Scientist: The target is a bacterial SDR family oxidoreductase.

Target sequence: MTKALLPHLSKGAVIINSTSVTAYKGSEQLLDYSATKGALVAFTRSLSQNLVEKGIRVNAVAPGPVWTPLIPSSFDAEKVSHFGDQVPMKRAGQPYEIAGAYLYLASDESSYMTGQVLHPNGGVIVNS

Starting minibinder: QRFIIFNVSKEEREEIAEAIARRLRRFFGLSREVKEAESIEEARRYPPDTLVLIYDKDEGEIRMIIRRRRGGGVDEIEFILLAQ

The predicted pose of the binder on its target:
Amino acid sequence: MTKALLPHLSKGAVIINSTSVTAYKGSEQLLDYSATKGALVAFTRSLSQNLVEKGIRVNAVAPGPVWTPLIPSSFDAEKVSHFGDQVPMKRAGQPYEIAGAYLYLASDESSYMTGQVLHPNGGVIVNS
Amino acid sequence: QRFIIFNVSKEEREEIAEAIARRLRRFFGLSREVKEAESIEEARRYPPDTLVLIYDKDEGEIRMIIRRRRGGGVDEIEFILLAQ
Repeated sequence: MTKALLPHLSKGAVIINSTSVTAYKGSEQLLDYSATKGALVAFTRSLSQNLVEKGIRVNAVAPGPVWTPLIPSSFDAEKVSHFGDQVPMKRAGQPYEIAGAYLYLASDESSYMTGQVLHPNGGVIVNS
Repeated sequence: QRFIIFNVSKEEREEIAEAIARRLRRFFGLSREVKEAESIEEARRYPPDTLVLIYDKDEGEIRMIIRRRRGGGVDEIEFILLAQ
């Protein structure tokens, strides 16, 4: 999808990919998901280099656990009650707490950032 | 015209789009309520300084448009949320 839009992008455009904390810490139970999200990190870096001369920035957001309607509809009450307990903040994030990262990367406030990943994940340390 | 592309998981796309729209309305100081449309043509019928969420069923994507009055013209910013 993104490649289909590339010929139509001009200076000032911004691309923000969604990856996951699992791309960095892994997940015992989500091998394919983690691998896919890891690939998006590499893709973000490569695409940013490819587009930098056109004035197009490419970054990513790697959320931790986030409350969405899928969570309570997909898990039993016990799993829902513990959703987010594993991060230092001991809770899942809300969509509005993730949206801020997307907005910052979309705005000129991040004009010196490309190829980078923001980590709104409740305190999980990545990229040590 | 400026394009901002969010490649967001299908499971999170609507929630993230709504959260972003609320933040953008606040950021631009827009007094009008966020509106919805099914096409860009419909979205452009709203007055300037209106944020419009576009649920384009034919394209399978969510877009947001802000048309802002600047001097004698109108600037347009478009956000595209794609499923990964």

Every structure and binding outcome here comes from computation, not experiment.

The first mutant is I5M with E15F. What do those residues touch?

Colleague: Ile5, in the binder's first strand, packs against target Leu5, Leu9 and Ile15, with backbone hydrogen bonds to Val14 and Ile16. Glu15, in the first helix, meets target Pro69 and Pro95. The mutant is a poorer predicted binder. Its placement is too uncertain to read contacts or assign a cause.

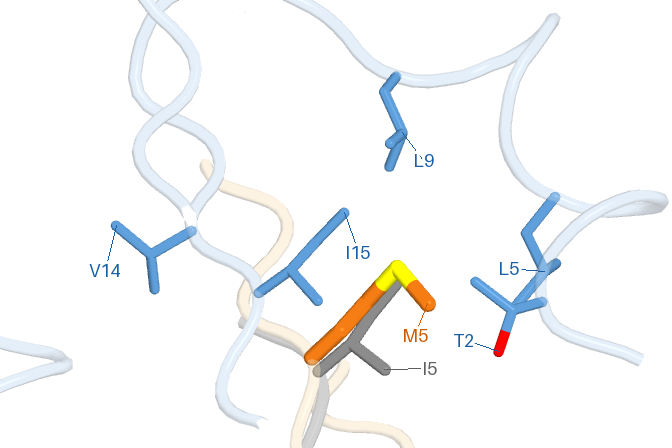
I5M near target Leu5, Leu9 and Ile15, with the old side chain gray, the new one orange and target residues blue. Dashes in these pictures mark polar contacts in a single prediction; the text follows the consensus of the predictions, so the two can differ.

Scientist: What about E15F with F3Y and I16L?

Colleague: Strand residue Phe3 touches target Leu9 and pairs with Val14's backbone, while helix residue Ile16 contacts target Pro95, Ile98 and Tyr102. Predicted binding is greatly improved, making this the template. Tyr3 keeps the backbone pairing, Phe15 lies against target Thr68 and Pro95, and Leu16 retains Tyr102. A nonpolar side chain may suit Pro95, but no mutation can be credited alone.

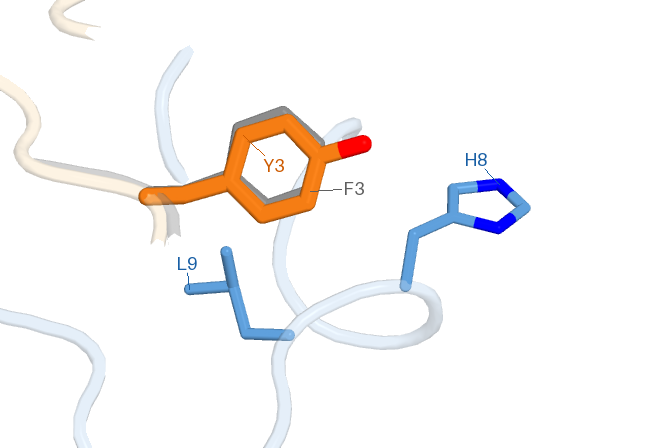
F3Y beside target His8 and Leu9.

Scientist: And Y3F with A83V?

Colleague: Tyr3 pairs with target Val14, and Ala83, in the binder's fifth strand, has no steady contact. The predicted effect is strongly negative. Phe3 loses the pairing and meets target Ala106, while Val83 grazes Met1. The first strand may be sitting differently, through either mutation.

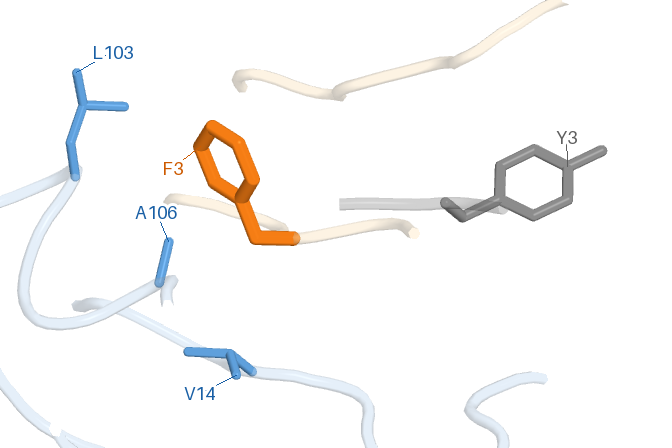
Y3F near target Val14, Leu103 and Ala106, with the old binder overlaid on the new pose.

Scientist: What does F15M do alone?

Colleague: Phe15 rests on target Thr68 and Pro95. The mutant is a better predicted binder and becomes the template. Met15 touches the same residues, so the contacts don't explain the gain, though a flexible chain might fit there more comfortably than a ring.

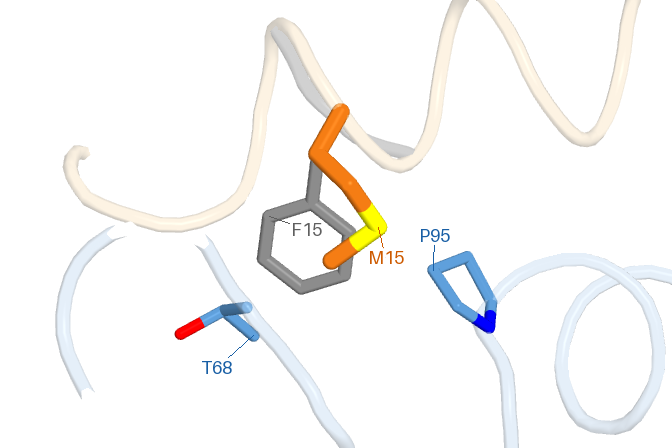
F15M beside target Thr68 and Pro95.

Scientist: How about E12V, A19G and Q84N?

Colleague: In the helix, Glu12 brushes target Thr68 and Ala19 contacts Pro95. The binder's terminal Gln84 hydrogen-bonds to target Lys37 and the backbone of Ser18. Predicted binding is sharply reduced. Val12 packs against Thr68, but Gly19 loses Pro95 and the shorter Asn84 loses Lys37. Either loss could matter, as could glycine's tendency to loosen helices.

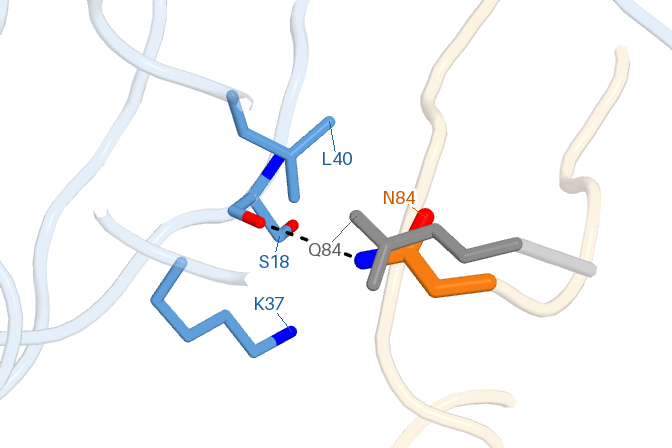
Q84N near target Ser18, Lys37 and Leu40.

Scientist: Suppose we take I4L with L24F.

Colleague: Strand residue Ile4 sits against target Val14 and Ala106, and helix residue Leu24 against Leu103. This is a much poorer predicted binder. Phe24 keeps its partner, but Leu4 only skims its own, and binder Arg23 loses a hydrogen bond to target Tyr96. Isoleucine's branching near the backbone may suit the strand better, or the ring may displace the helix.

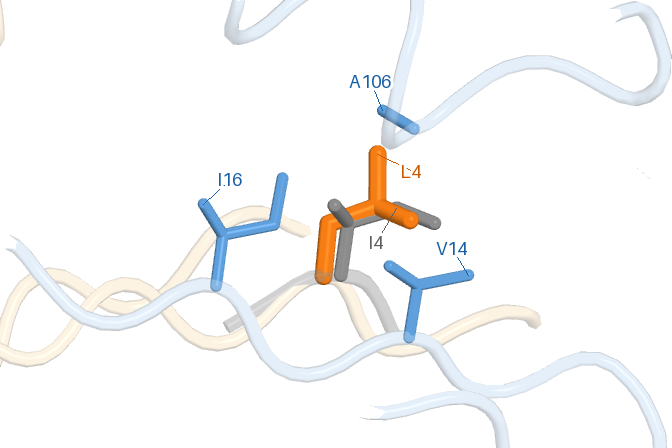
I4L among target Val14, Ile16 and Ala106.

Scientist: And L16Y with L24V?

Colleague: In this template, Leu16 only grazes target Tyr102, and Leu24 contacts Leu103. The predicted effect is negative. Tyr16 reaches target Pro95, Ile98 and Tyr102, while Val24 nearly loses Leu103. Shortening residue 24 may cost more than the ring adds, or the ring itself may fit badly.

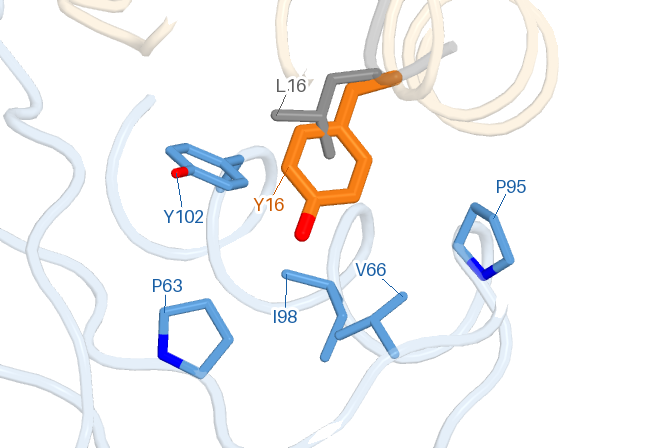
L16Y near target Pro95, Ile98 and Tyr102.

Scientist: What happens with V8Y and L16V?

Colleague: Val8, in the first strand, rests on target Ser18, and Leu16 has its light touch on Tyr102. Predicted binding is heavily reduced. The model finds no reliable arrangement, so crowding by Tyr8 is only a guess.

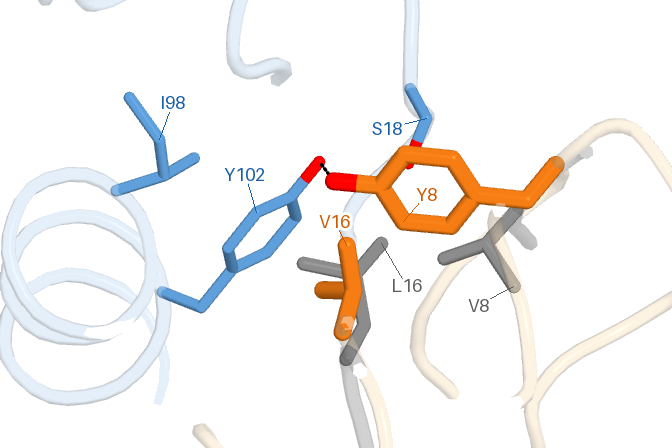
V8Y and L16V near target Ser18, Ile98 and Tyr102.

Scientist: Take M15L, L16Q and L82R.

Colleague: Met15 contacts target Thr68 and Pro95, Leu16 brushes Tyr102, and fifth-strand Leu82 covers target Met1 and Leu5. Together they make a far poorer predicted binder. Leu15 trades Pro95 for Pro69, Gln16 meets Tyr102, and Arg82 loses Met1. Putting polar groups against largely nonpolar surfaces is a plausible cost.

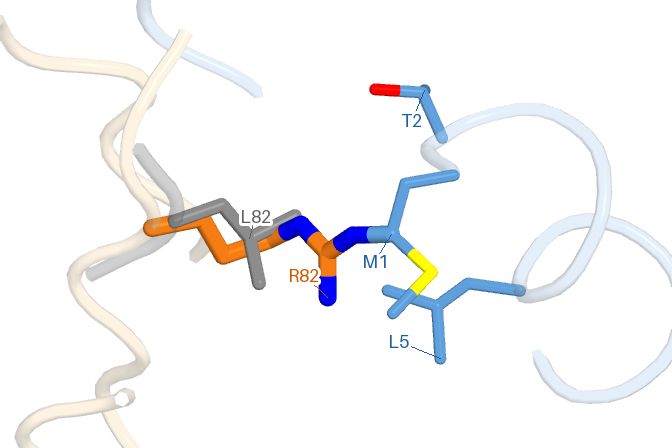
L82R beside target Met1, Thr2 and Leu5.

Scientist: What about neighboring strand mutations, F6I and N7T?

Colleague: Phe6 packs against target Ile16 and Tyr102. Asn7 hydrogen-bonds to target Asn17 and pairs with the backbone of Ile16 and Ser18. Predicted binding is improved, and this becomes the template. Those interactions persist, Thr7 adds a hydrogen bond from its backbone to Ser18, and binder Phe79 now meets target Ala106. Isoleucine and threonine both favor strands, which may steady the pairing, though their contributions aren't separated.

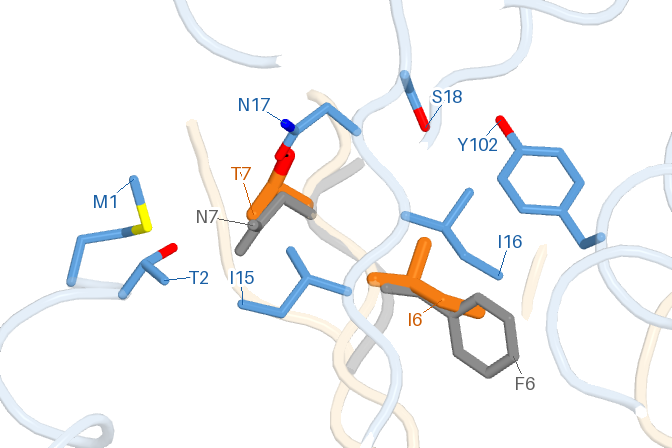
F6I and N7T near target Ile16, Asn17, Ser18 and Tyr102.

Scientist: How do M15E and R23E fare?

Colleague: Met15 now contacts just Pro95 on the target. Helix residue Arg23 lies against target Tyr96 and Ala99 and hydrogen-bonds to Tyr96's backbone. The predicted effect is large and negative. Glu15 hydrogen-bonds to target Thr68 and Leu70 but leaves Pro95. Glu23 loses the Tyr96 bond, probably because a carboxylate cannot donate to a backbone carbonyl, and Gln84 loses target Lys37. The new polar contacts apparently don't compensate.

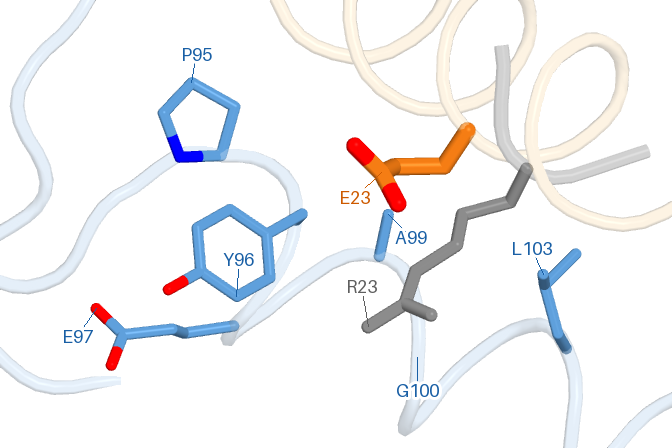
R23E near target Tyr96, Glu97 and Ala99.

Scientist: And V8N alone?

Colleague: Val8 still rests on target Ser18. Asparagine there gives a much poorer predicted binder. It keeps Ser18 and gains a hydrogen bond to target Lys37, but the binder shifts. Arg2 replaces Tyr3 as the backbone partner of target Val14 and loses its salt bridge to Asp108. Valine probably helps hold the strand in register.

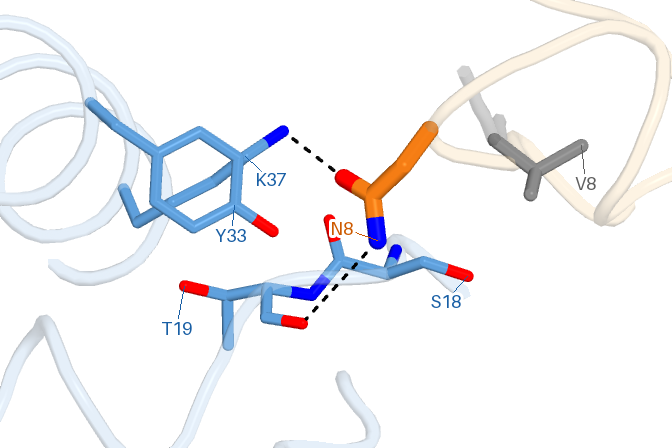
V8N near target Ser18, Tyr33 and Lys37.

Scientist: What of I5F with A19P?

Colleague: Ile5 nestles among target Leu5, Leu9 and Ile15, and Ala19 touches Pro95. Predicted binding is greatly reduced. Phe5 keeps the backbone pairing but swaps Leu9 for target His8, while Pro19 stays on Pro95. The ring may be too bulky, and proline may distort the helix, since it cannot donate a backbone hydrogen bond.

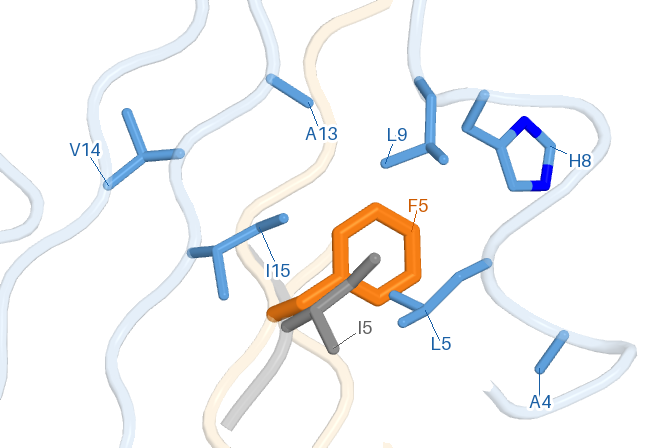
I5F among target Leu5, His8, Leu9 and Ile15.

Scientist: And I6L with T7G?

Colleague: Ile6 contacts target Ile16 and Tyr102, while Thr7 hydrogen-bonds to Asn17 and Ser18. The predicted effect is strongly negative. Leu6 keeps its partners, but Gly7 retains only the backbone pairing. Losing the Asn17 bond and making the strand more flexible are both plausible costs.

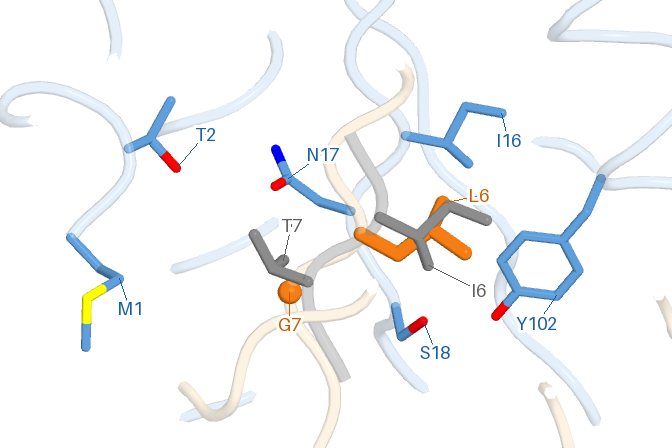
I6L and T7G near target Ile16, Asn17, Ser18 and Tyr102.

Scientist: Consider R2K, M15F and A83P.

Colleague: Arg2, early in the first strand, forms a salt bridge with target Asp108. Met15 touches target Pro95, and Ala83 grazes Met1. Predicted binding is essentially unchanged, so the template stays. Lys2 preserves the bridge and hydrogen-bonds to target Ala106's backbone, Phe15 skims Pro69, and Pro83 still grazes Met1. Lysine seems an adequate substitute, though gains and losses could be cancelling.

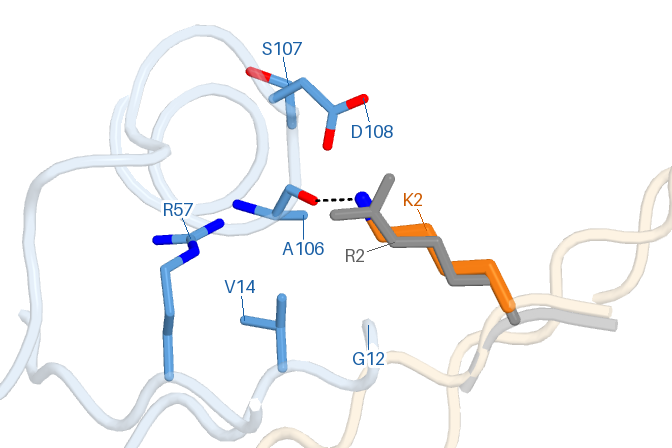
R2K near target Ala106, Ser107 and Asp108.

Scientist: What about I6R, F27H and Q84N?

Colleague: Ile6 lies against target Ile16 and Tyr102, helix residue Phe27 against Leu103, and Gln84 bonds to Ser18 and Lys37. This is a far poorer predicted binder. The pose moves, leaving Arg6 near the like-charged target Lys25. His27 keeps Leu103, Asn84 only brushes Ser20, and Thr7 loses Asn17. A charge probably suits Ile6's nonpolar site badly, but the other mutations may contribute.

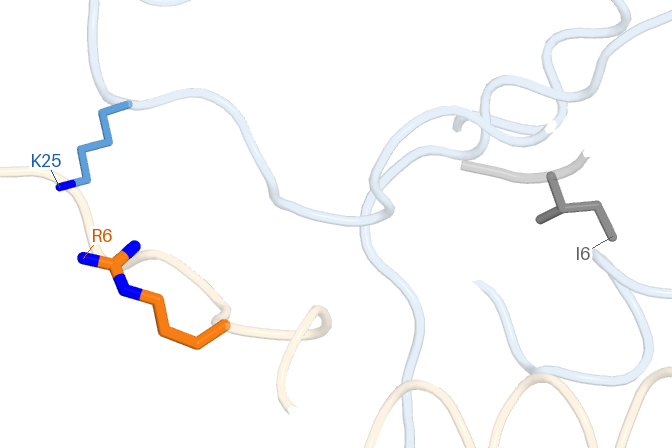
I6R near target Lys25, with the old binder overlaid on the new pose.

Scientist: And Q1L, R2H and R23L?

Colleague: Gln1, at the binder's tip, has no steady partner. Arg2 bridges to target Asp108, and Arg23 bonds to Tyr96. Predicted binding is reduced. Leu1 and His2 merely graze target Ser10 and Gly12, respectively, and Leu23 packs against Ala99 and Leu103. Both arginines' polar interactions are gone, which likely outweighs that packing.

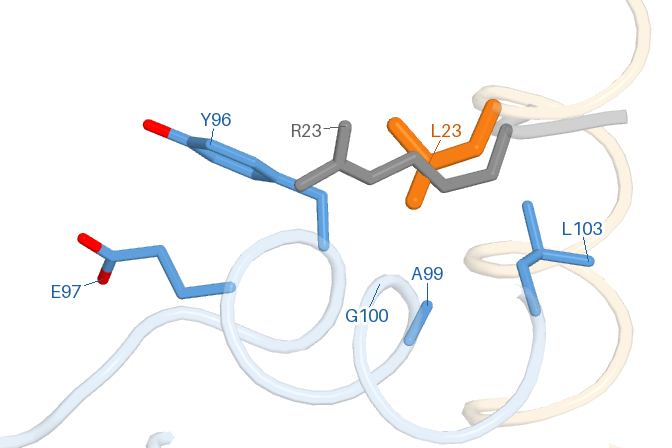
R23L near target Tyr96, Ala99 and Leu103.

Scientist: Which design comes out best overall?

Colleague: The template carrying F3Y, F6I, N7T, E15M and I16L. It is a much better predicted binder than the start, with a confidently modelled interface.

Its sequence: QRYIIITVSKEEREMLAEAIARRLRRFFGLSREVKEAESIEEARRYPPDTLVLIYDKDEGEIRMIIRRRRGGGVDEIEFILLAQ

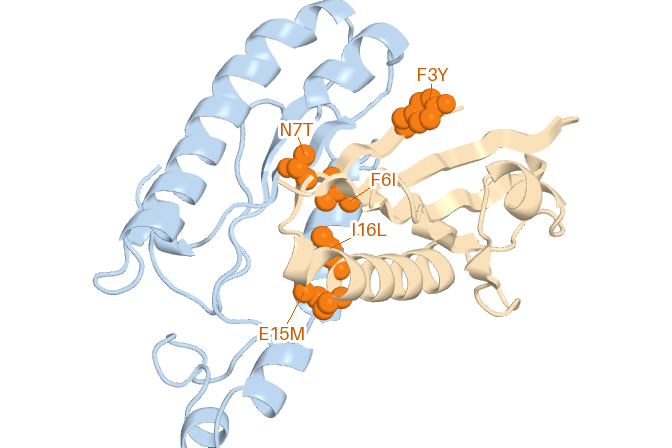
The whole final complex, with the target pale blue, the binder pale orange and side chains that differ from the start as orange spheres.

Scientist: So what does this target want from a binder?

Colleague: The predictions favor a strand paired along target Val14 to Ser18, with Tyr3 followed by side chains that branch near the backbone. Binder Ile4, Ile5 and Ile6 cover nonpolar surface, Thr7 hydrogen-bonds to target Asn17, and Val8 rests on Ser18.

They also favor a helix with a mostly nonpolar face: binder Met15 and Ala19 at target Pro95, Leu16 and Ile20 at Tyr102, and Leu24 and Phe27 at Leu103. Binder Leu82 covers target Met1 and Leu5. Around the edges, they favor a positive residue at position 2 for target Asp108, Arg23 for Tyr96's backbone, and Gln84, which is long enough to reach Lys37.

They disfavor asparagine at position 8 and, less certainly because those mutations come in groups, charges on the nonpolar patches, rings at 5, 8 or 24, glycine at 7 or 19, and proline at 19. An extra hydrogen bond is not expected to help if the strand slips out of register.